Substitutions in a nanobody modeled against a transposase zinc finger

The target is the zinc finger of an IS204/IS1001/IS1096/IS1165 transposase from Paracoccaceae.

Target sequence: MPYTKVILGPRYQVRLEDMAATDCVFARCLACDRTWRIATHRLHDRYPAYERLLDITREMKCPCGAVGEQFVWHVLRASISVR

Starting nanobody (VHH), numbered sequentially along the chain: QVQLQESGGGLVQAGGSLRLSCAASAALSDIVVMGWYRQAPGKERAAAAAALWDGRTVAADSVKGRFTISRDNAKNTVYLQMNSLKPEDTAVYYCAAFVFTNILREYWGQGTQVTVSS

In silico complex, binder last:
Amino acid sequence: MPYTKVILGPRYQVRLEDMAATDCVFARCLACDRTWRIATHRLHDRYPAYERLLDITREMKCPCGAVGEQFVWHVLRASISVR
Amino acid sequence: QVQLQESGGGLVQAGGSLRLSCAASAALSDIVVMGWYRQAPGKERAAAAAALWDGRTVAADSVKGRFTISRDNAKNTVYLQMNSLKPEDTAVYYCAAFVFTNILREYWGQGTQVTVSS
Repeated sequence: MPYTKVILGPRYQVRLEDMAATDCVFARCLACDRTWRIATHRLHDRYPAYERLLDITREMKCPCGAVGEQFVWHVLRASISVR
Repeated sequence: QVQLQESGGGLVQAGGSLRLSCAASAALSDIVVMGWYRQAPGKERAAAAAALWDGRTVAADSVKGRFTISRDNAKNTVYLQMNSLKPEDTAVYYCAAFVFTNILREYWGQGTQVTVSS
């Protein structure tokens, strides 16, 4: 597969600056499995590049009632080189 | 459930060109990534190229400069233009997609044979 799904759970301290330009980013609620596509440019507009994805999740709420720590990040990342 | 329909494979002489198509039953805006693998006889499947819904593309070094991905949003179709074909490009080409509506799912086409004769 030219793209691979990577799951970034609460224990990973990935920062916005660590995300590749070709990444596709989603947040998933562990309580109800709802998933949202996140526009990465909007994250960069709102948060500094050093901000951890874990810390960003604190502001997230799911319609099912779940809050920040019950979210994980799914990232689709290219498995082939771009030149 | 998303259906992927490949077409455009066939026999071509070395140095020739071929255009593969992959039509999706879902709108392209729901298709986050669509790409092609290829598998030659006796070899492992290899990633060839992929296109994102917003126009970004990636391609393997072995095909870069020769293969180009493009989209027709009106037809929900992504094209692989293959130029300067070589016998080593002979393979079954599979279309695959990550599709997101309310969950993220992976779908595969049936494959289409490309044969490049010397």

All structures here are computed, so every effect on binding is a prediction rather than a measurement.

(1) Following W53D, the complex shows improved predicted binding. In CDR2, Trp53 lies against target Arg37, whereas Asp53 forms a salt bridge with it, suggesting that this arginine is better served by an opposite charge than by an aromatic ring. Binder Val32 also reaches Arg37, while binder Tyr37 loses its hydrogen bond to the backbone of target Met1. This design becomes the parent sequence.

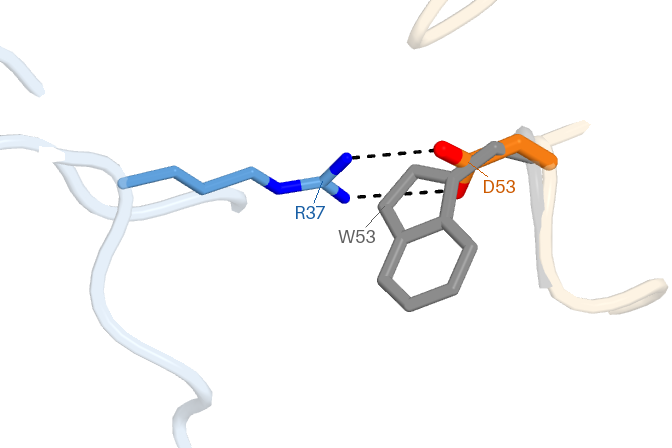
W53D beside target Arg37, with the old side chain in gray, the new one in orange and the target residue in blue. In every panel, a dashed line is a polar contact in that particular model; only those that persist from model to model count as bonds in the text.

(2) With G35N, R56Y, A96I and F98V applied, binding is expected to be greatly reduced. In the parent sequence, Ala96 and Phe98 of CDR3 meet target Met1, and Phe98 also covers target Tyr3 and Leu76. Binder Gly35 grazes target Pro2, and binder Arg56 hydrogen-bonds to the backbone of target Ala21. The variant cannot be placed reliably, so crowding of the target's N-terminus and loss of the ring are only possible causes. The parent sequence is kept.

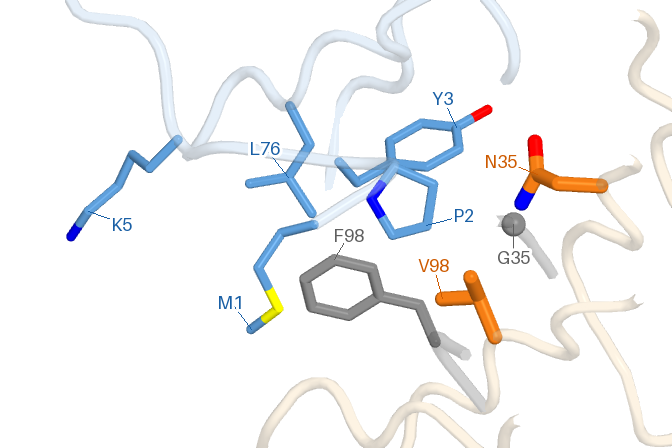
F98V and G35N with target Met1, Pro2, Tyr3 and Leu76.

(3) The substitution modeled here is V58I, and it appears to leave binding essentially unaffected. Val58 in CDR2 contacts target Thr22 and Ala78, whereas isoleucine contacts target Tyr3. One packing arrangement seems to replace another of similar value, and the substitution is not carried forward.

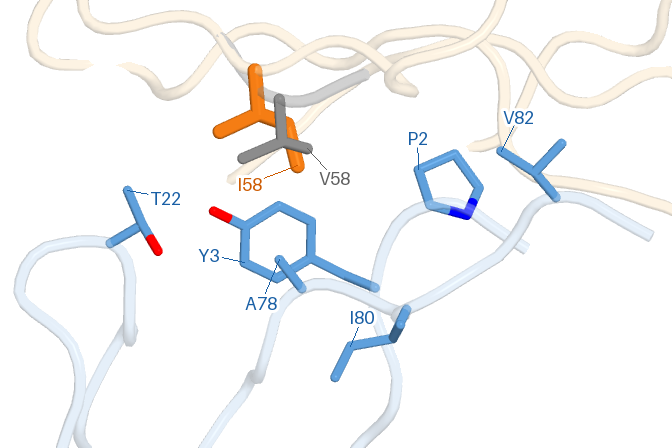
V58I with target Tyr3, Thr22, Ala78 and neighboring residues.

(4) The A96Y, L104V and E106F variant is predicted to bind much worse. All three positions lie in CDR3, where Ala96 and Glu106 touch target Met1 and Leu104 rests on target Lys5, Phe26 and Leu76. Two added rings may overfill the space around Met1, and valine may reach less far than leucine, but no dependable complex is available to check either idea. The parent sequence stands.

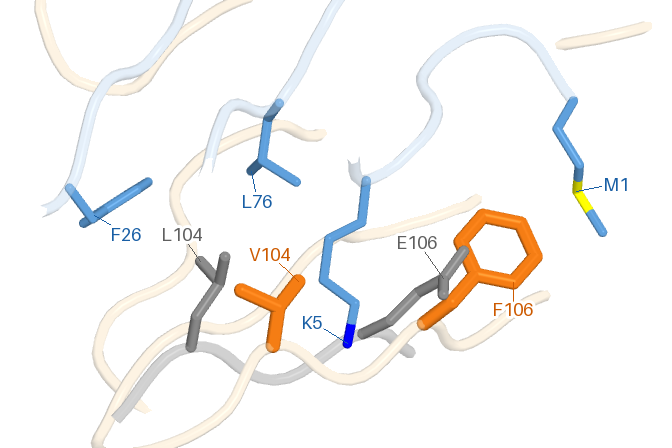
L104V and E106F with target Met1, Lys5, Phe26 and Leu76.

(5) Following D53L and L104Y, predicted binding is severely impaired. Leucine cannot preserve the salt bridge from binder Asp53 to target Arg37, and tyrosine brings a larger, partly polar group to the site on target Lys5, Phe26 and Leu76. Either could be responsible, since the variant's position on the target is uncertain. Neither is retained.

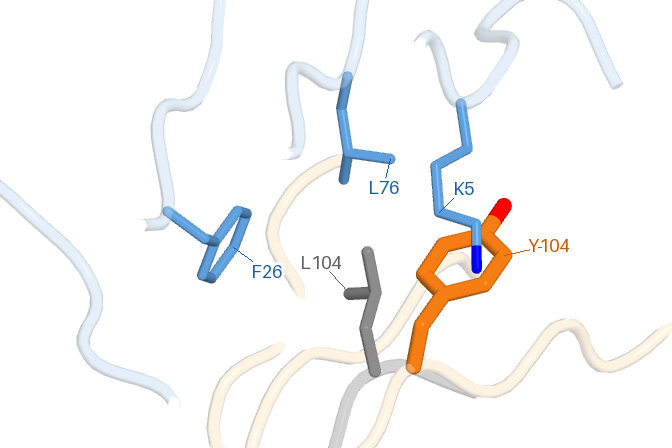
L104Y, overlaid on the parent's pose, with target Lys5, Phe26 and Leu76.

(6) With A50R, D53E, N102S and L104F applied, binding is predicted to fall sharply. Ala50 in CDR2 sits against target Pro2 and Tyr3, where a long, charged arginine may not fit. Elsewhere in the binder, Glu53 keeps its charge but lengthens the side chain, Phe104 adds bulk, and Ser102 replaces an asparagine that only brushes target Thr35. No convincing binding mode emerges, the effects cannot be separated, and the parent sequence is unchanged.

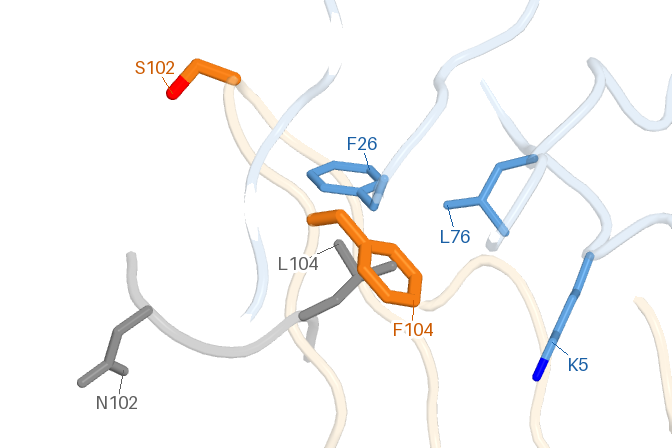
L104F and N102S with target Lys5, Phe26 and Leu76.

(7) This design models V33M, A59W and L104V, which together appear to impair binding greatly. In the parent sequence, Val33 of CDR1 contacts target Met1 and Tyr3, and Ala59 of CDR2 scarcely reaches target Ile80. Enlarging both while shortening binder Leu104 may spoil the fit, although the new contacts cannot be assigned. L104V also occurs in design 4, but neither design isolates it. All three are set aside.

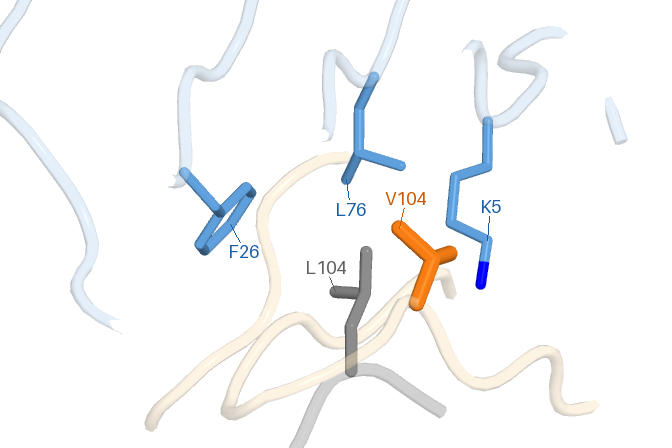
L104V, superimposed on the parent's pose, with target Lys5, Phe26 and Leu76.

(8) The F98Y variant is predicted to bind about as well as the parent sequence. Either ring at this CDR3 position lies against target Met1, Tyr3 and Leu76, so the hydroxyl seems tolerated without clear benefit. Binder Val58 loses contact with target Ala78. The parent sequence keeps Phe98.

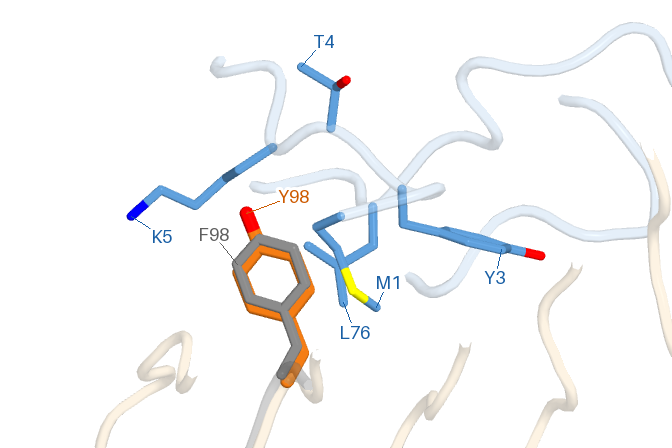
F98Y with target Met1, Tyr3, Thr4 and Leu76.

(9) Following V32D, F100V and L104M, computed binding is much weaker. Val32 in CDR1 occupies a largely nonpolar patch of target Cys24, Phe26 and Leu76, where burying a carboxylate is probably costly despite the nearby target Arg37. In CDR3, F100V removes a ring spanning target Phe26, Thr35, Trp36 and Arg37, and L104M introduces a more flexible chain. Without a trustworthy structure these explanations remain tentative, and the design is dropped.

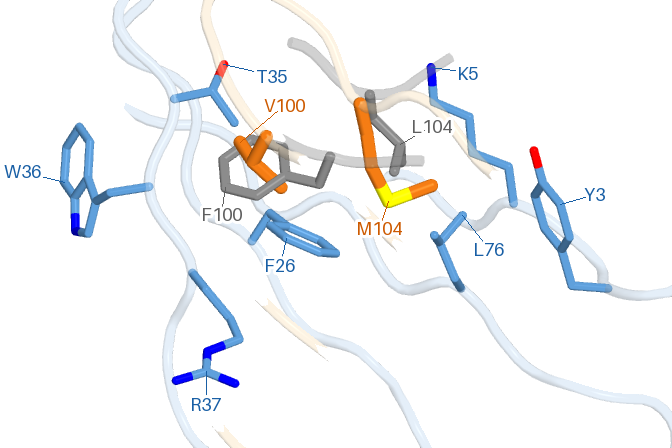
F100V and L104M with target Phe26, Thr35, Trp36, Arg37 and Leu76.

(10) With V33I applied, binding is expected to be reduced. The larger CDR1 residue retains target Met1 and Tyr3 and adds target Cys24 and Leu76. However, binder Val32 loses target Arg37 and Leu76, and binder Phe100 loses target Trp36. The extra carbon thus seems to gain contacts at its neighbors' expense, and Val33 stays.

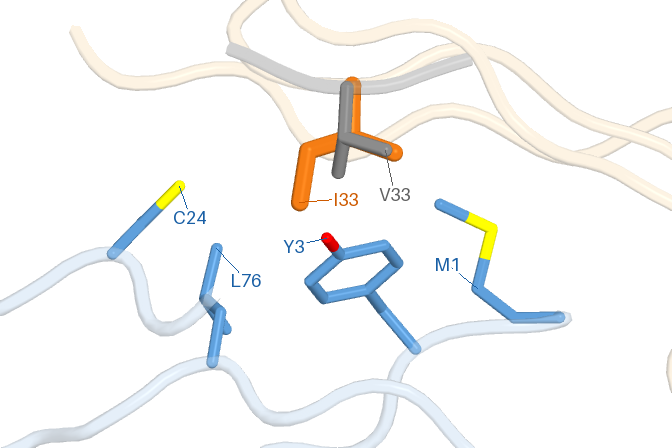
V33I with target Met1, Tyr3, Cys24 and Leu76.

(11) What is modeled here is F98Y, F100L, L104I and E106Y, and the combination appears to enhance binding. Within CDR3, Tyr98 adds target Thr4 to the contacts of phenylalanine, and Leu100 keeps target Phe26 and Thr35 while releasing Trp36 and Arg37. Binder Ile104 exchanges target Lys5 for His74, and binder Tyr106 remains on target Met1.

Elsewhere, binder Asn102 gains a backbone hydrogen bond to target Thr35, and binder Val58 moves from target Thr22 and Ala78 to Tyr3. Target Arg37 loses binder Val32 and now lies near the like charge of binder Arg56. A better seated CDR3 may outweigh these costs, though no single substitution can be credited, and F98Y alone is neutral in design 8. All four enter the parent sequence.

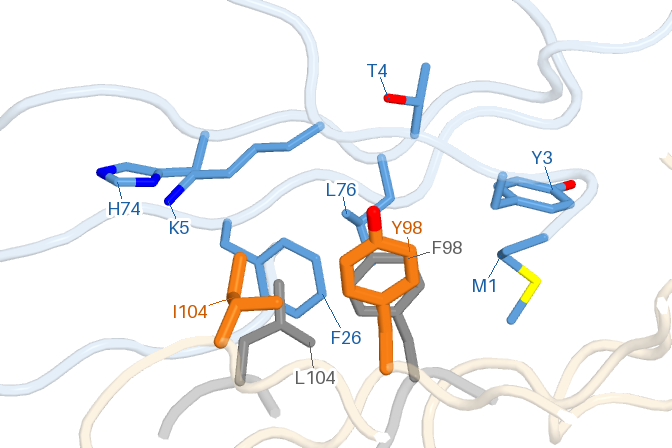
F98Y and L104I with target Tyr3, Thr4, Phe26, His74 and Leu76.

(12) The V33L, A97T and T101R variant is predicted to bind far worse. Binder Val33 rests on target Tyr3, while Ala97 and Thr101 of CDR3 make only glancing contact with target Met1 and Thr35, respectively. The variant adopts no well-defined orientation. Limited room at position 33 would agree with designs 7 and 10, but the other substitutions may contribute. The parent sequence is retained.

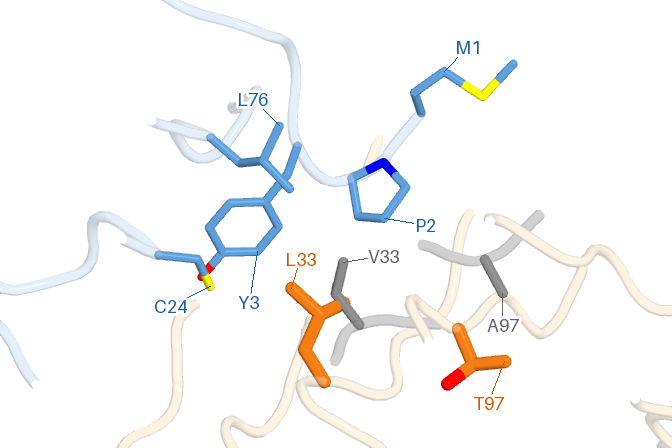
V33L and A97T with target Met1, Tyr3, Cys24 and Leu76.

(13) Following D53W and Y98F, the complex shows strongly impaired predicted binding. These reversions remove the charge that pairs with target Arg37 and the hydroxyl of the ring lying on target Met1, Tyr3, Thr4 and Leu76. Designs 1 and 8 point to the salt bridge as the likelier loss. Yet both restored residues bind in the starting model, and the contacts do not explain why this variant cannot be positioned reliably. Asp53 and Tyr98 remain in the parent sequence.

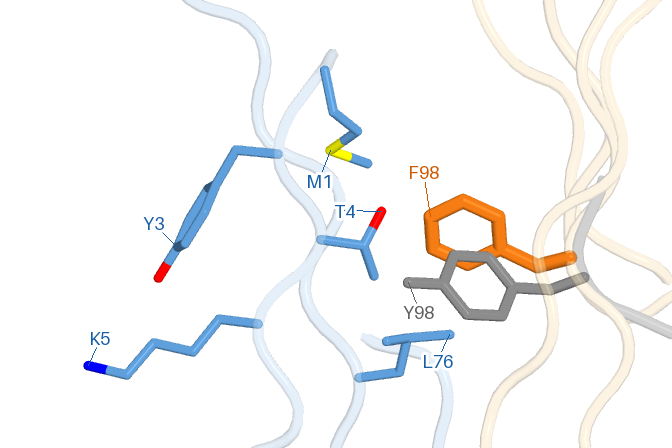
Y98F with target Met1, Tyr3, Thr4 and Leu76.

(14) With L52V and V58L applied, binding is predicted to be enhanced. In CDR2, the smaller Val52 keeps target Tyr3 but leaves Cys24, while Leu58 adds target Ala78 to Pro2, Tyr3, Ile80 and Val82. Binder Arg56 gains a hydrogen bond to the backbone of target Thr22, although binder Ile104 and Tyr106 withdraw from target Leu76 and Met1, respectively. Redistributing bulk may let CDR2 settle more favorably, and both substitutions are carried forward.

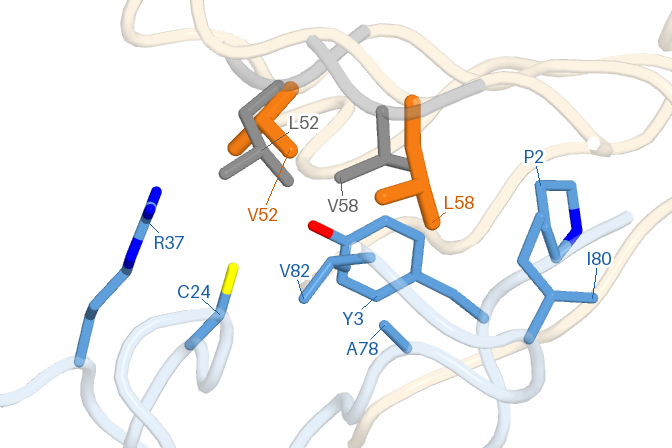
V58L and L52V with target Pro2, Tyr3, Cys24, Ala78, Ile80 and Val82.

(15) Modeled together, L28S, R56F and I103G appear to enhance binding. Arg56 in CDR2 hydrogen-bonds to the backbone of target Ala21 and Thr22 but sits near the positive target Arg37. Phenylalanine instead lies against target Thr22 and Val82, and this packing, with relief of repulsion, may more than repay the lost bonds.

The other substitutions could act through loop shape: neither residue at CDR1 position 28 holds a steady target contact, and CDR3 position 103 is marginal before and after. Binder Ile104 regains target Leu76, while binder Leu58 loses target Ala78 and binder Asn102 loses its backbone bond to target Thr35. This design becomes the parent sequence.

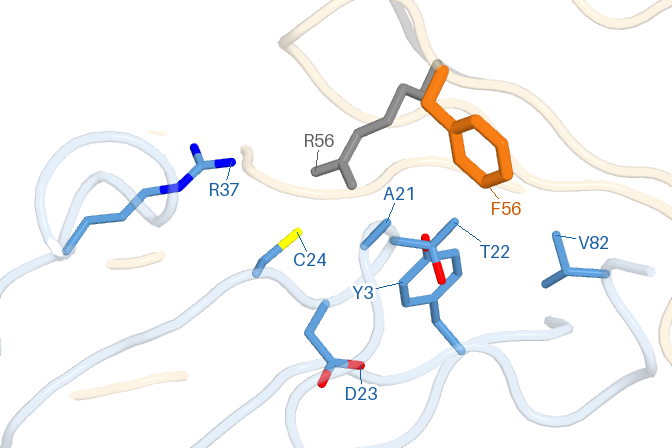
R56F with target Ala21, Thr22, Arg37 and Val82.

(16) The V52I, F56R and Y106L variant is expected to bind much worse. Binder Ile52 contacts target Tyr3 as valine does. Binder Arg56 recovers the backbone bond to target Ala21 but gives up the ring's packing on target Thr22 and Val82. Binder Leu106 and Trp108 engage target Met1, and binder Leu58 trades target Pro2 for Thr22. Losing Phe56 is a plausible cause, consistent with design 15, but it is not isolated. The parent sequence is kept.

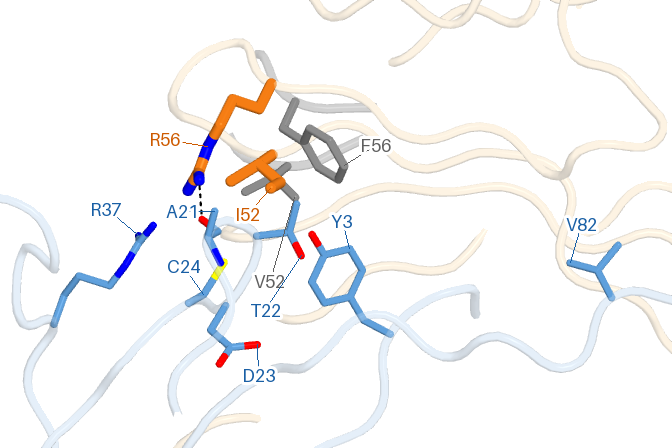
V52I and F56R with target Tyr3, Ala21, Thr22 and Val82.

The best design overall is design 15, which carries L28S, L52V, W53D, R56F, V58L, F98Y, F100L, I103G, L104I and E106Y. It is predicted to bind far better than the starting nanobody, and its interface is modeled with confidence.

Final sequence: QVQLQESGGGLVQAGGSLRLSCAASAASSDIVVMGWYRQAPGKERAAAAAAVDDGFTLAADSVKGRFTISRDNAKNTVYLQMNSLKPEDTAVYYCAAYVLTNGIRYYWGQGTQVTVSS

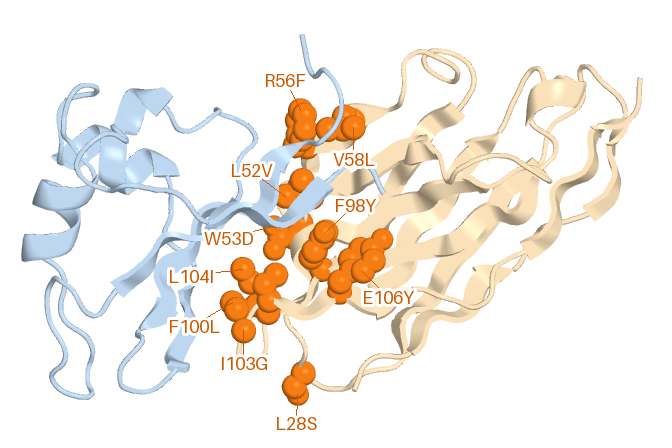
The whole final complex, with the target in pale blue, the binder in pale orange and side chains that differ from the start as orange spheres.

The predictions favor a closely fitted, mostly nonpolar surface. The target's N-terminal Met1, Pro2 and Tyr3 are held by compact binder residues (Val33, Ala47, Ala50, Val52 and Ala96), together with Leu58 and an aromatic ring at 98. In the final model, binder Tyr98 also hydrogen-bonds to the backbone of target Tyr3. The strand surface around target Phe26 and Leu76 suits aliphatic side chains, supplied by binder Val32, Leu100 and Ile104.

Near target Arg37, the predictions favor aspartate at binder position 53, the only gain shown by a single substitution, and phenylalanine over arginine at 56. Framework Asp61 forms a further salt bridge with target Arg83, although binder Lys64 places a like charge nearby.

The models argue against enlarging binder Val33 or removing the charge at 53. Less certainly, because the evidence comes from combined substitutions, they also disfavor charge at binder positions 32 and 50, bulk at 96, and either an aromatic ring or the shorter valine at 104.